Q: The target is an Arm DNA-binding domain-containing protein from Pseudomonadota.

Target sequence: MRLTDIAVKNAKPSEKPTKISDGKGLYLLVHPNGSKYWQAAYRFDGKQKVYSIGTYPAVSLAEARTSLLEMKSLLASGIDPLQQKRL

Starting binder: QRRLSARERRRLRRIRRQAVRQARRERRRRGGGDEDDDNMLVMNIIYEKAPDASPEDLMEFIEEVFEEIN

Co-folded model of the target and the binder:
Amino acid sequence: MRLTDIAVKNAKPSEKPTKISDGKGLYLLVHPNGSKYWQAAYRFDGKQKVYSIGTYPAVSLAEARTSLLEMKSLLASGIDPLQQKRL
Amino acid sequence: QRRLSARERRRLRRIRRQAVRQARRERRRRGGGDEDDDNMLVMNIIYEKAPDASPEDLMEFIEEVFEEIN
Repeated sequence: MRLTDIAVKNAKPSEKPTKISDGKGLYLLVHPNGSKYWQAAYRFDGKQKVYSIGTYPAVSLAEARTSLLEMKSLLASGIDPLQQKRL
Repeated sequence: QRRLSARERRRLRRIRRQAVRQARRERRRRGGGDEDDDNMLVMNIIYEKAPDASPEDLMEFIEEVFEEIN
């Protein structure tokens, strides 16, 4: 089930870091201190990787989904999003 | 853009190396899993070793450790 803006805003911290999936590899990482971050899991050259998008609320749910699409566009072009970010 | 002291940079490198070693050991012990399991493993290890890490540092550590163990 995909996230809503309300679910992201109201996500509650736990004793340990948790993640809440939005689908297609995008998830919200919820830190025990209440901080929230966007990351995306993906594969490149047969290897599992994780890409960091940014922090909520500076990056909204809609903006995180846009960033995911941009990341997947790089993948479709044969470009590793992590390598591109590190240039 | 944040500049770190030499002491803080050394501490962070040490934590990263420890996290990589622990993640490799625990992944071998588990015999593998799906991608979500490995991601949560790395996140939990980093938080255990550096609970005071900033949001940006935590995200970067997760990226780096996960890339290194794969």

A: All structures and binding outcomes here are computational predictions, not measurements.

Q: The first variant changes the binder's third helix with Leu58Met and Glu63Val. Leu58 rests on target Tyr37, while Glu63 hydrogen-bonds to target Ser52, touches Leu82 and forms salt bridges with Lys85 and Arg86. Gain, loss, or wash?

A: A predicted loss, so the starting binder remains the baseline. The variant has no reliable placement on the target. Valine cannot supply glutamate's charge or side-chain hydrogen bonds, a likely cost, though either change could contribute.

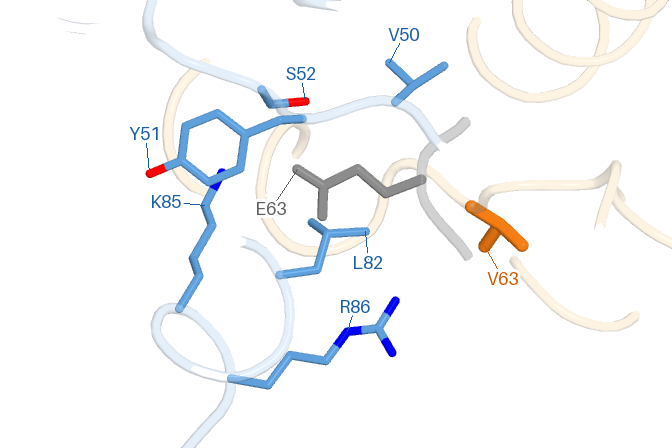
Glu63Val near target Ser52, Lys85 and Arg86, with the old side chain gray, the new one orange and target residues blue. In every panel, a dashed line is a polar contact in that particular model; only those that persist from model to model count as bonds in the text.

Q: Asp36, in the binder's second helix, forms a salt bridge with target Lys19, and Pro55, in the third, lies against target Tyr37. Does Asp36Ala with Pro55Ser make a stronger binder or a weaker one?

A: A weaker one, as modelled, with no dependable contacts to inspect. Losing the charge pair or proline's ring could explain it. Neither change is kept.

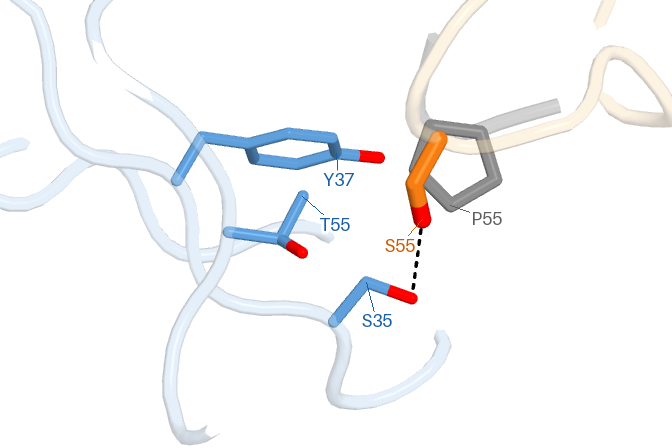
Pro55Ser beside target Ser35, Tyr37 and Thr55.

Q: Asp36His also replaces the partner of target Lys19, this time with Asn39Ser, where the binder's asparagine hydrogen-bonds to target Tyr27. Is this variant going to bind worse?

A: No, about equally in the prediction, and the baseline stays. Binder Ser39 hydrogen-bonds to target Lys19 and binder Asp37 takes over the salt bridge, while His36 only grazes target Gln48. Binder Glu35 loses its contacts, but the third helix gains some packing, so the shifts may cancel.

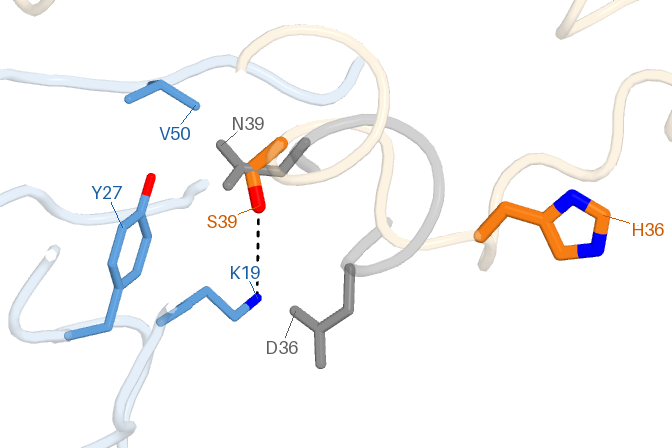
Asn39Ser and Asp36His with target Lys19, Tyr27 and Val50.

Q: Binder Met40 leans on target Lys19, and binder Glu64 just brushes target Arg86. Quick check on Met40Arg with Glu64Gly: gain, loss, or wash?

A: A computed loss, with the binder's position uncertain, so both are dropped. Arginine may be repelled by target Lys19, and glycine may loosen the third helix, but the effects cannot be separated.

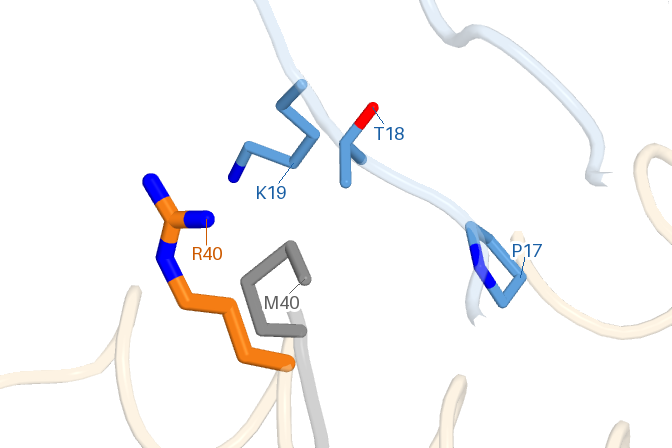
Met40Arg beside target Pro17, Thr18 and Lys19.

Q: Binder Glu67 forms salt bridges with target Lys49 and Arg86 but also sits near the negative Asp80. Is the Glu67Ile variant stronger or weaker than the baseline?

A: Neither; predicted binding is equivalent, and it is not adopted. Isoleucine lies against target Leu82 and Arg86. Elsewhere, packing shifts and hydrogen bonds from binder Asn39 and Met59 disappear. Nonpolar contact and relief from charge repulsion plausibly offset the lost polar interactions.

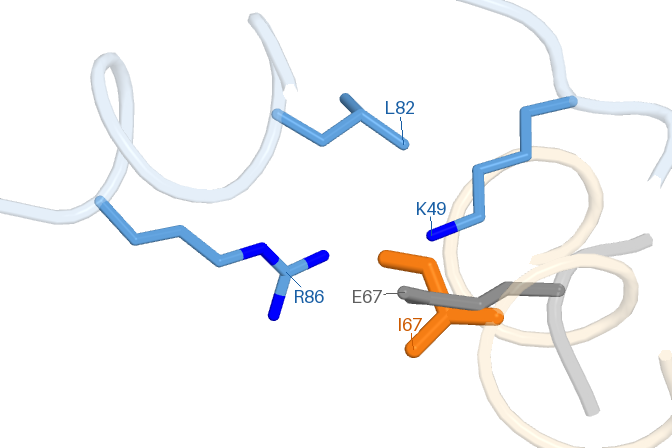
Glu67Ile with target Lys49, Leu82 and Arg86.

Q: Binder Tyr47 sits against target Pro17, His31 and Pro32. Will Tyr47Phe bind worse when paired with Glu63Arg, which replaces the glutamate facing target Lys85 and Arg86?

A: Yes, it is predicted to be far worse, and is discarded. No trustworthy bound arrangement emerges. A positive side chain facing positive target residues is the likely problem, although the missing tyrosine hydroxyl may matter too.

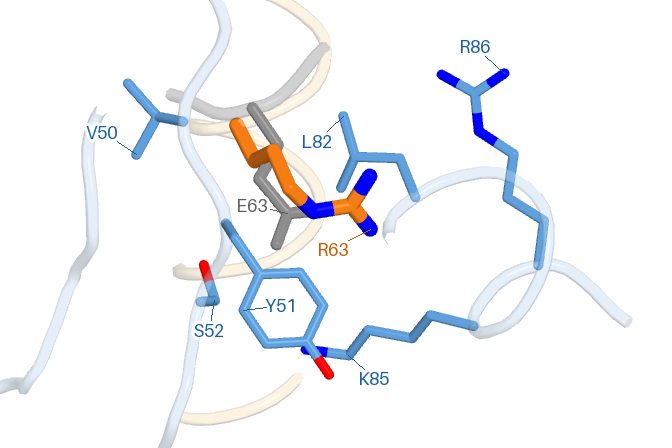
Glu63Arg among target Ser52, Leu82, Lys85 and Arg86.

Q: Pro51Ser alters a binder loop residue that skims target His31, and Glu63Lys replaces that same glutamate. Together, are they a gain, a loss, or a wash?

A: A large predicted loss, again without a settled placement, so the baseline holds. Both variants with a positive residue at binder position 63 fare very poorly, which suggests charge repulsion, though neither isolates it.

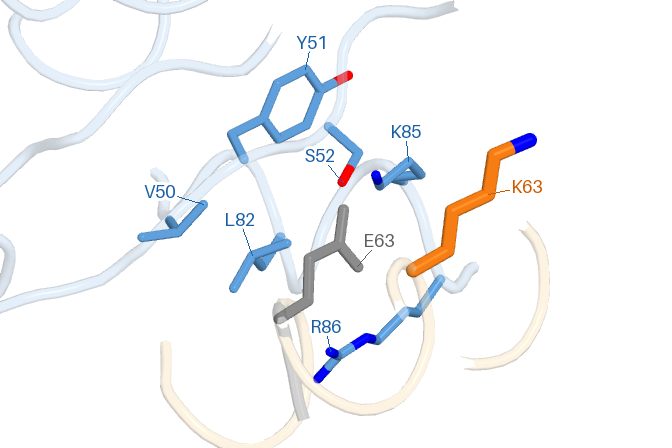
Glu63Lys, overlaid on the baseline's pose, with target Ser52, Lys85 and Arg86.

Q: Binder Phe66 lies along target Gln48, Lys49 and Val50, and binder Asp36 pairs with target Lys19. Which better describes Asp36Leu with Phe66Tyr: stronger or weaker?

A: Neither; modelled binding is about level, and the pair is left behind. Tyr66 keeps the same neighbours, suggesting that either aromatic ring suits this strand. Leu36 finds no lasting partner, and binder Glu35 lets go of target Arg43 and Gln48.

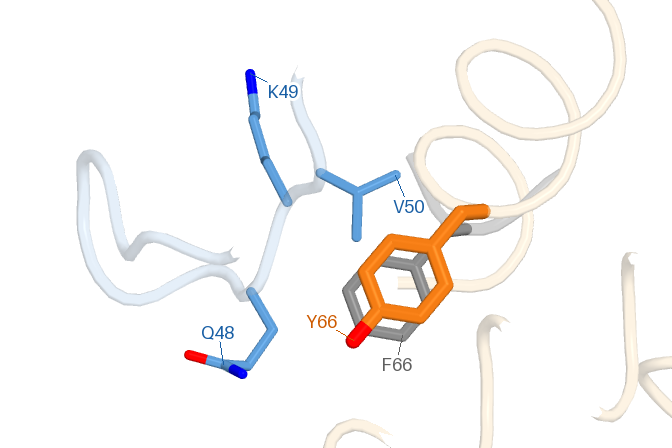
Phe66Tyr against target Gln48, Lys49 and Val50.

Q: Pro55Lys alone replaces the binder proline resting on target Tyr37. Is it going to bind worse?

A: Yes, worse by prediction, so proline stays. The new contacts are too uncertain to describe. Proline's compact, rigid ring may fit against the tyrosine and help start the third helix, which would also be consistent with the earlier variant containing Pro55Ser.

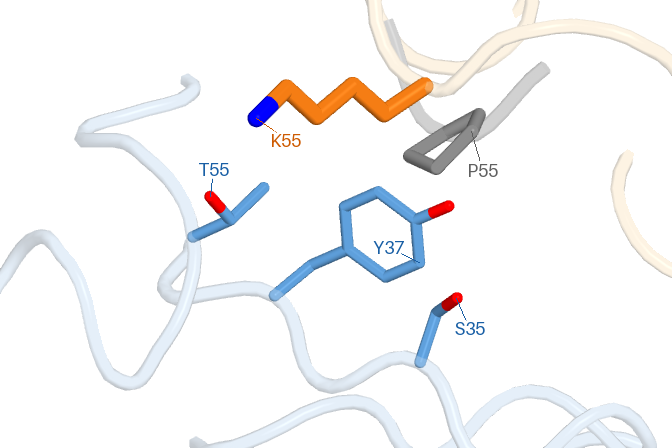
Pro55Lys beside target Ser35, Tyr37 and Thr55.

Q: Binder Glu35 pairs with target Arg43 and touches Gln48, while binder Tyr47 covers target Pro17, His31 and Pro32. Glu35Tyr with Tyr47Leu: gain, loss, or wash?

A: A computed wash, leaving the baseline unchanged. Tyr35 gives up the salt bridge and lies against target Ala41, Gln48 and Val50. Leu47 still reaches target Pro17 and His31, but not Pro32. Added packing at one site may balance what is lost.

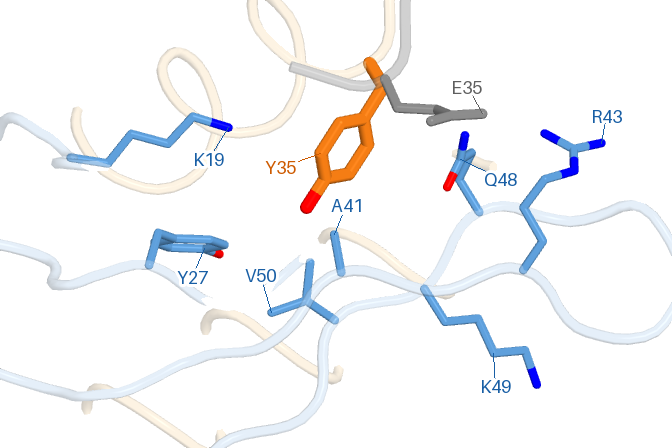
Glu35Tyr with target Ala41, Arg43, Gln48 and Val50.

Q: Glu63Met and Glu67His replace the binder glutamates that between them pair with target Lys49, Lys85 and Arg86. Is that a stronger binder or a weaker one?

A: A weaker one is expected, and it is set aside with its binding position unresolved. Since Glu67Ile alone is tolerated, suspicion falls on losing Glu63, although histidine at 67 could carry its own cost.

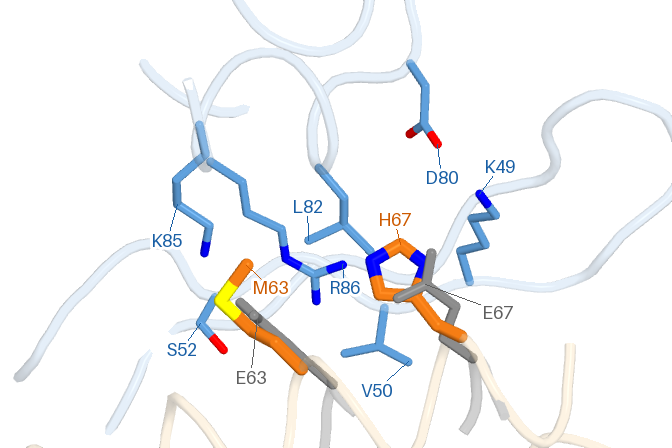
Glu63Met and Glu67His, overlaid on the baseline's pose, with target Lys49, Ser52, Lys85 and Arg86.

Q: Glu35His replaces the partner of target Arg43, and Pro51Met replaces the loop proline at the edge of target His31. Will the pair bind worse?

A: Yes, the prediction is worse, with no well-defined complex, and neither is retained. A lost salt bridge or a more flexible binder loop could be responsible.

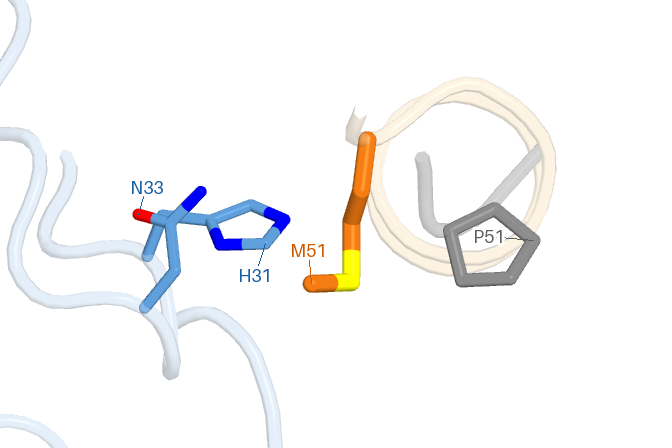
Pro51Met near target His31 and Asn33.

Q: What about Glu35His by itself, at the position touching target Arg43 and Gln48: gain, loss, or wash?

A: A predicted wash, so the baseline stands. His35 still touches target Gln48 without the salt bridge, and binder Asp36 gains a backbone hydrogen bond with target Lys19. This points to Pro51Met as the liability in the previous pair, perhaps because proline shapes the loop.

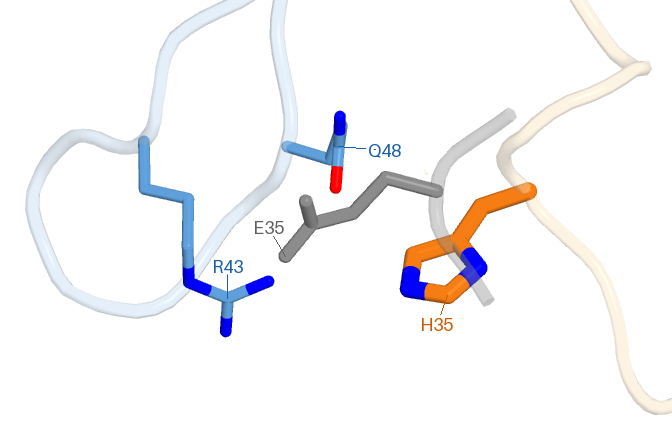
Glu35His with target Arg43 and Gln48.

Q: Glu35Asp shortens that same acidic side chain beside target Arg43 and Gln48. Stronger or weaker than the baseline?

A: Neither; it is computed to bind equivalently and is not carried forward. Aspartate preserves both interactions, and binder Asn39 adds packing against target Tyr27. Position 35 seems to accept quite varied side chains.

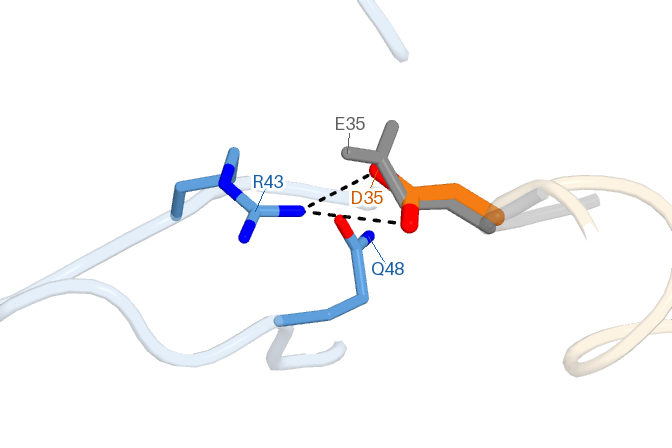
Glu35Asp with target Arg43 and Gln48.

Q: Binder Ile62 touches target Gln39, and the binder's terminal Asn70 hydrogen-bonds to the backbone of target Gln48. Is Ile62Tyr with Asn70Leu going to bind worse?

A: Yes, worse as modelled, so both are rejected. There is no reliable geometry to explain it. Tyrosine may be too bulky there, and leucine's side chain cannot hydrogen-bond, but neither is tested alone.

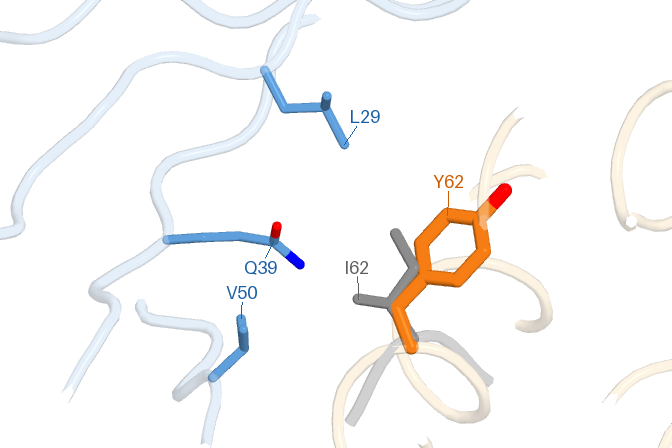
Ile62Tyr near target Leu29, Gln39 and Val50.

Q: Binder Met59 nestles against target Tyr37, Ser52 and Gly54, with a backbone hydrogen bond to Ser52. Quick check on Met59Gln: gain, loss, or wash?

A: A loss in predicted binding, and methionine stays. The variant cannot be placed with confidence. Glutamine is similar in length but much more polar, so this patch probably prefers a hydrophobic side chain.

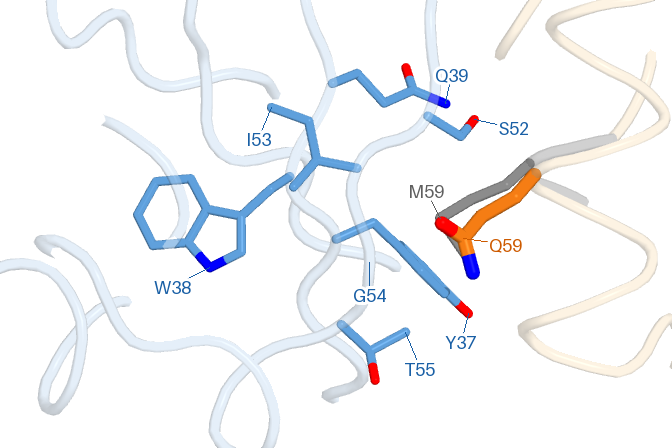
Met59Gln with target Tyr37, Ser52 and Gly54.

Q: Binder Met43 contacts target Pro17 and Leu29, and binder Leu58 contacts target Tyr37. Which better describes Met43Ala with Leu58Phe: stronger or weaker?

A: Far stronger in the prediction, and this becomes the baseline. Phe58 spans target Leu29, His31 and Tyr37, while Ala43 hardly reaches the target. Binder Met40 gains contact with target Leu29, although binder Asp36 loses its salt bridge and Met59 its backbone hydrogen bond. The smaller alanine may make room for the ring to cover this surface, but the credit belongs to the pair.

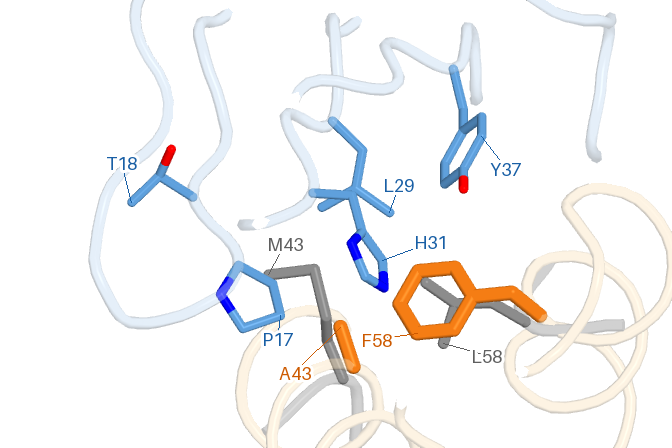
Leu58Phe and Met43Ala with target Pro17, Leu29, His31 and Tyr37.

Q: In that new baseline, binder Asn39 both touches and hydrogen-bonds to target Tyr27. Is the Asn39Ile variant going to bind worse?

A: No, it is predicted to bind better, and the change is kept. Ile39 fits against target Lys19, Tyr27 and Val50, and binder Asp36 regains its salt bridge to Lys19. Broader nonpolar contact seems to outweigh the lost hydrogen bond.

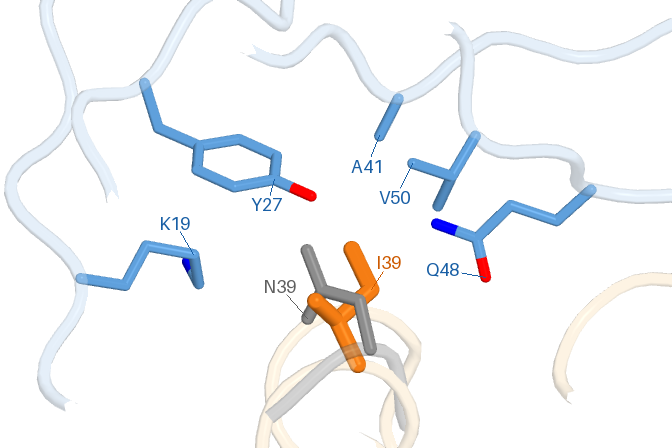
Asn39Ile among target Lys19, Tyr27 and Val50.

Q: Which design comes out best overall?

A: The one carrying Asn39Ile, Met43Ala and Leu58Phe. It has a confidently modelled interface and is predicted to bind far better than the start.

Final binder: QRRLSARERRRLRRIRRQAVRQARRERRRRGGGDEDDDIMLVANIIYEKAPDASPEDFMEFIEEVFEEIN

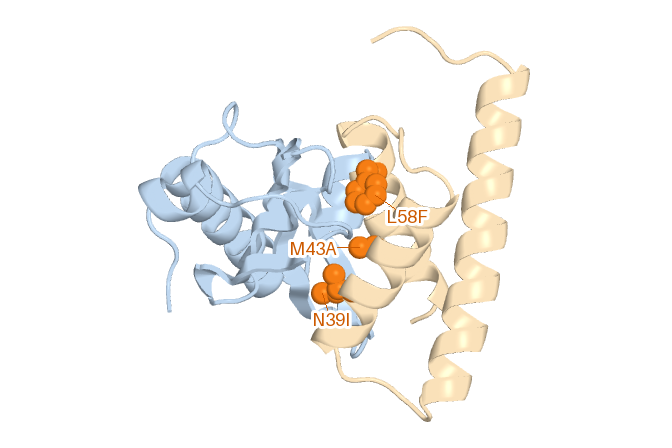
The whole final complex, with the target pale blue, the binder pale orange and side chains that differ from the start as orange spheres.

Q: So what does this target want from a binder?

A: The predictions favor hydrophobic coverage of its strands. That means binder Ile39 against target Tyr27 and Val50, and binder Phe58, paired with a small Ala43, across target Leu29, His31 and Tyr37. The binder's Met40, Tyr47, Pro55, Met59, Ile62 and an aromatic ring at 66 complete that surface. They also favor glutamate at binder position 63, joining target Ser52, Lys85 and Arg86, whereas the acids at binder positions 35, 36 and 67 appear replaceable.

They disfavor lysine at binder position 55, glutamine at 59 and probably the loss of Pro51. Above all, they argue against a positive charge at 63, the feature shared by the two variants with the largest predicted losses.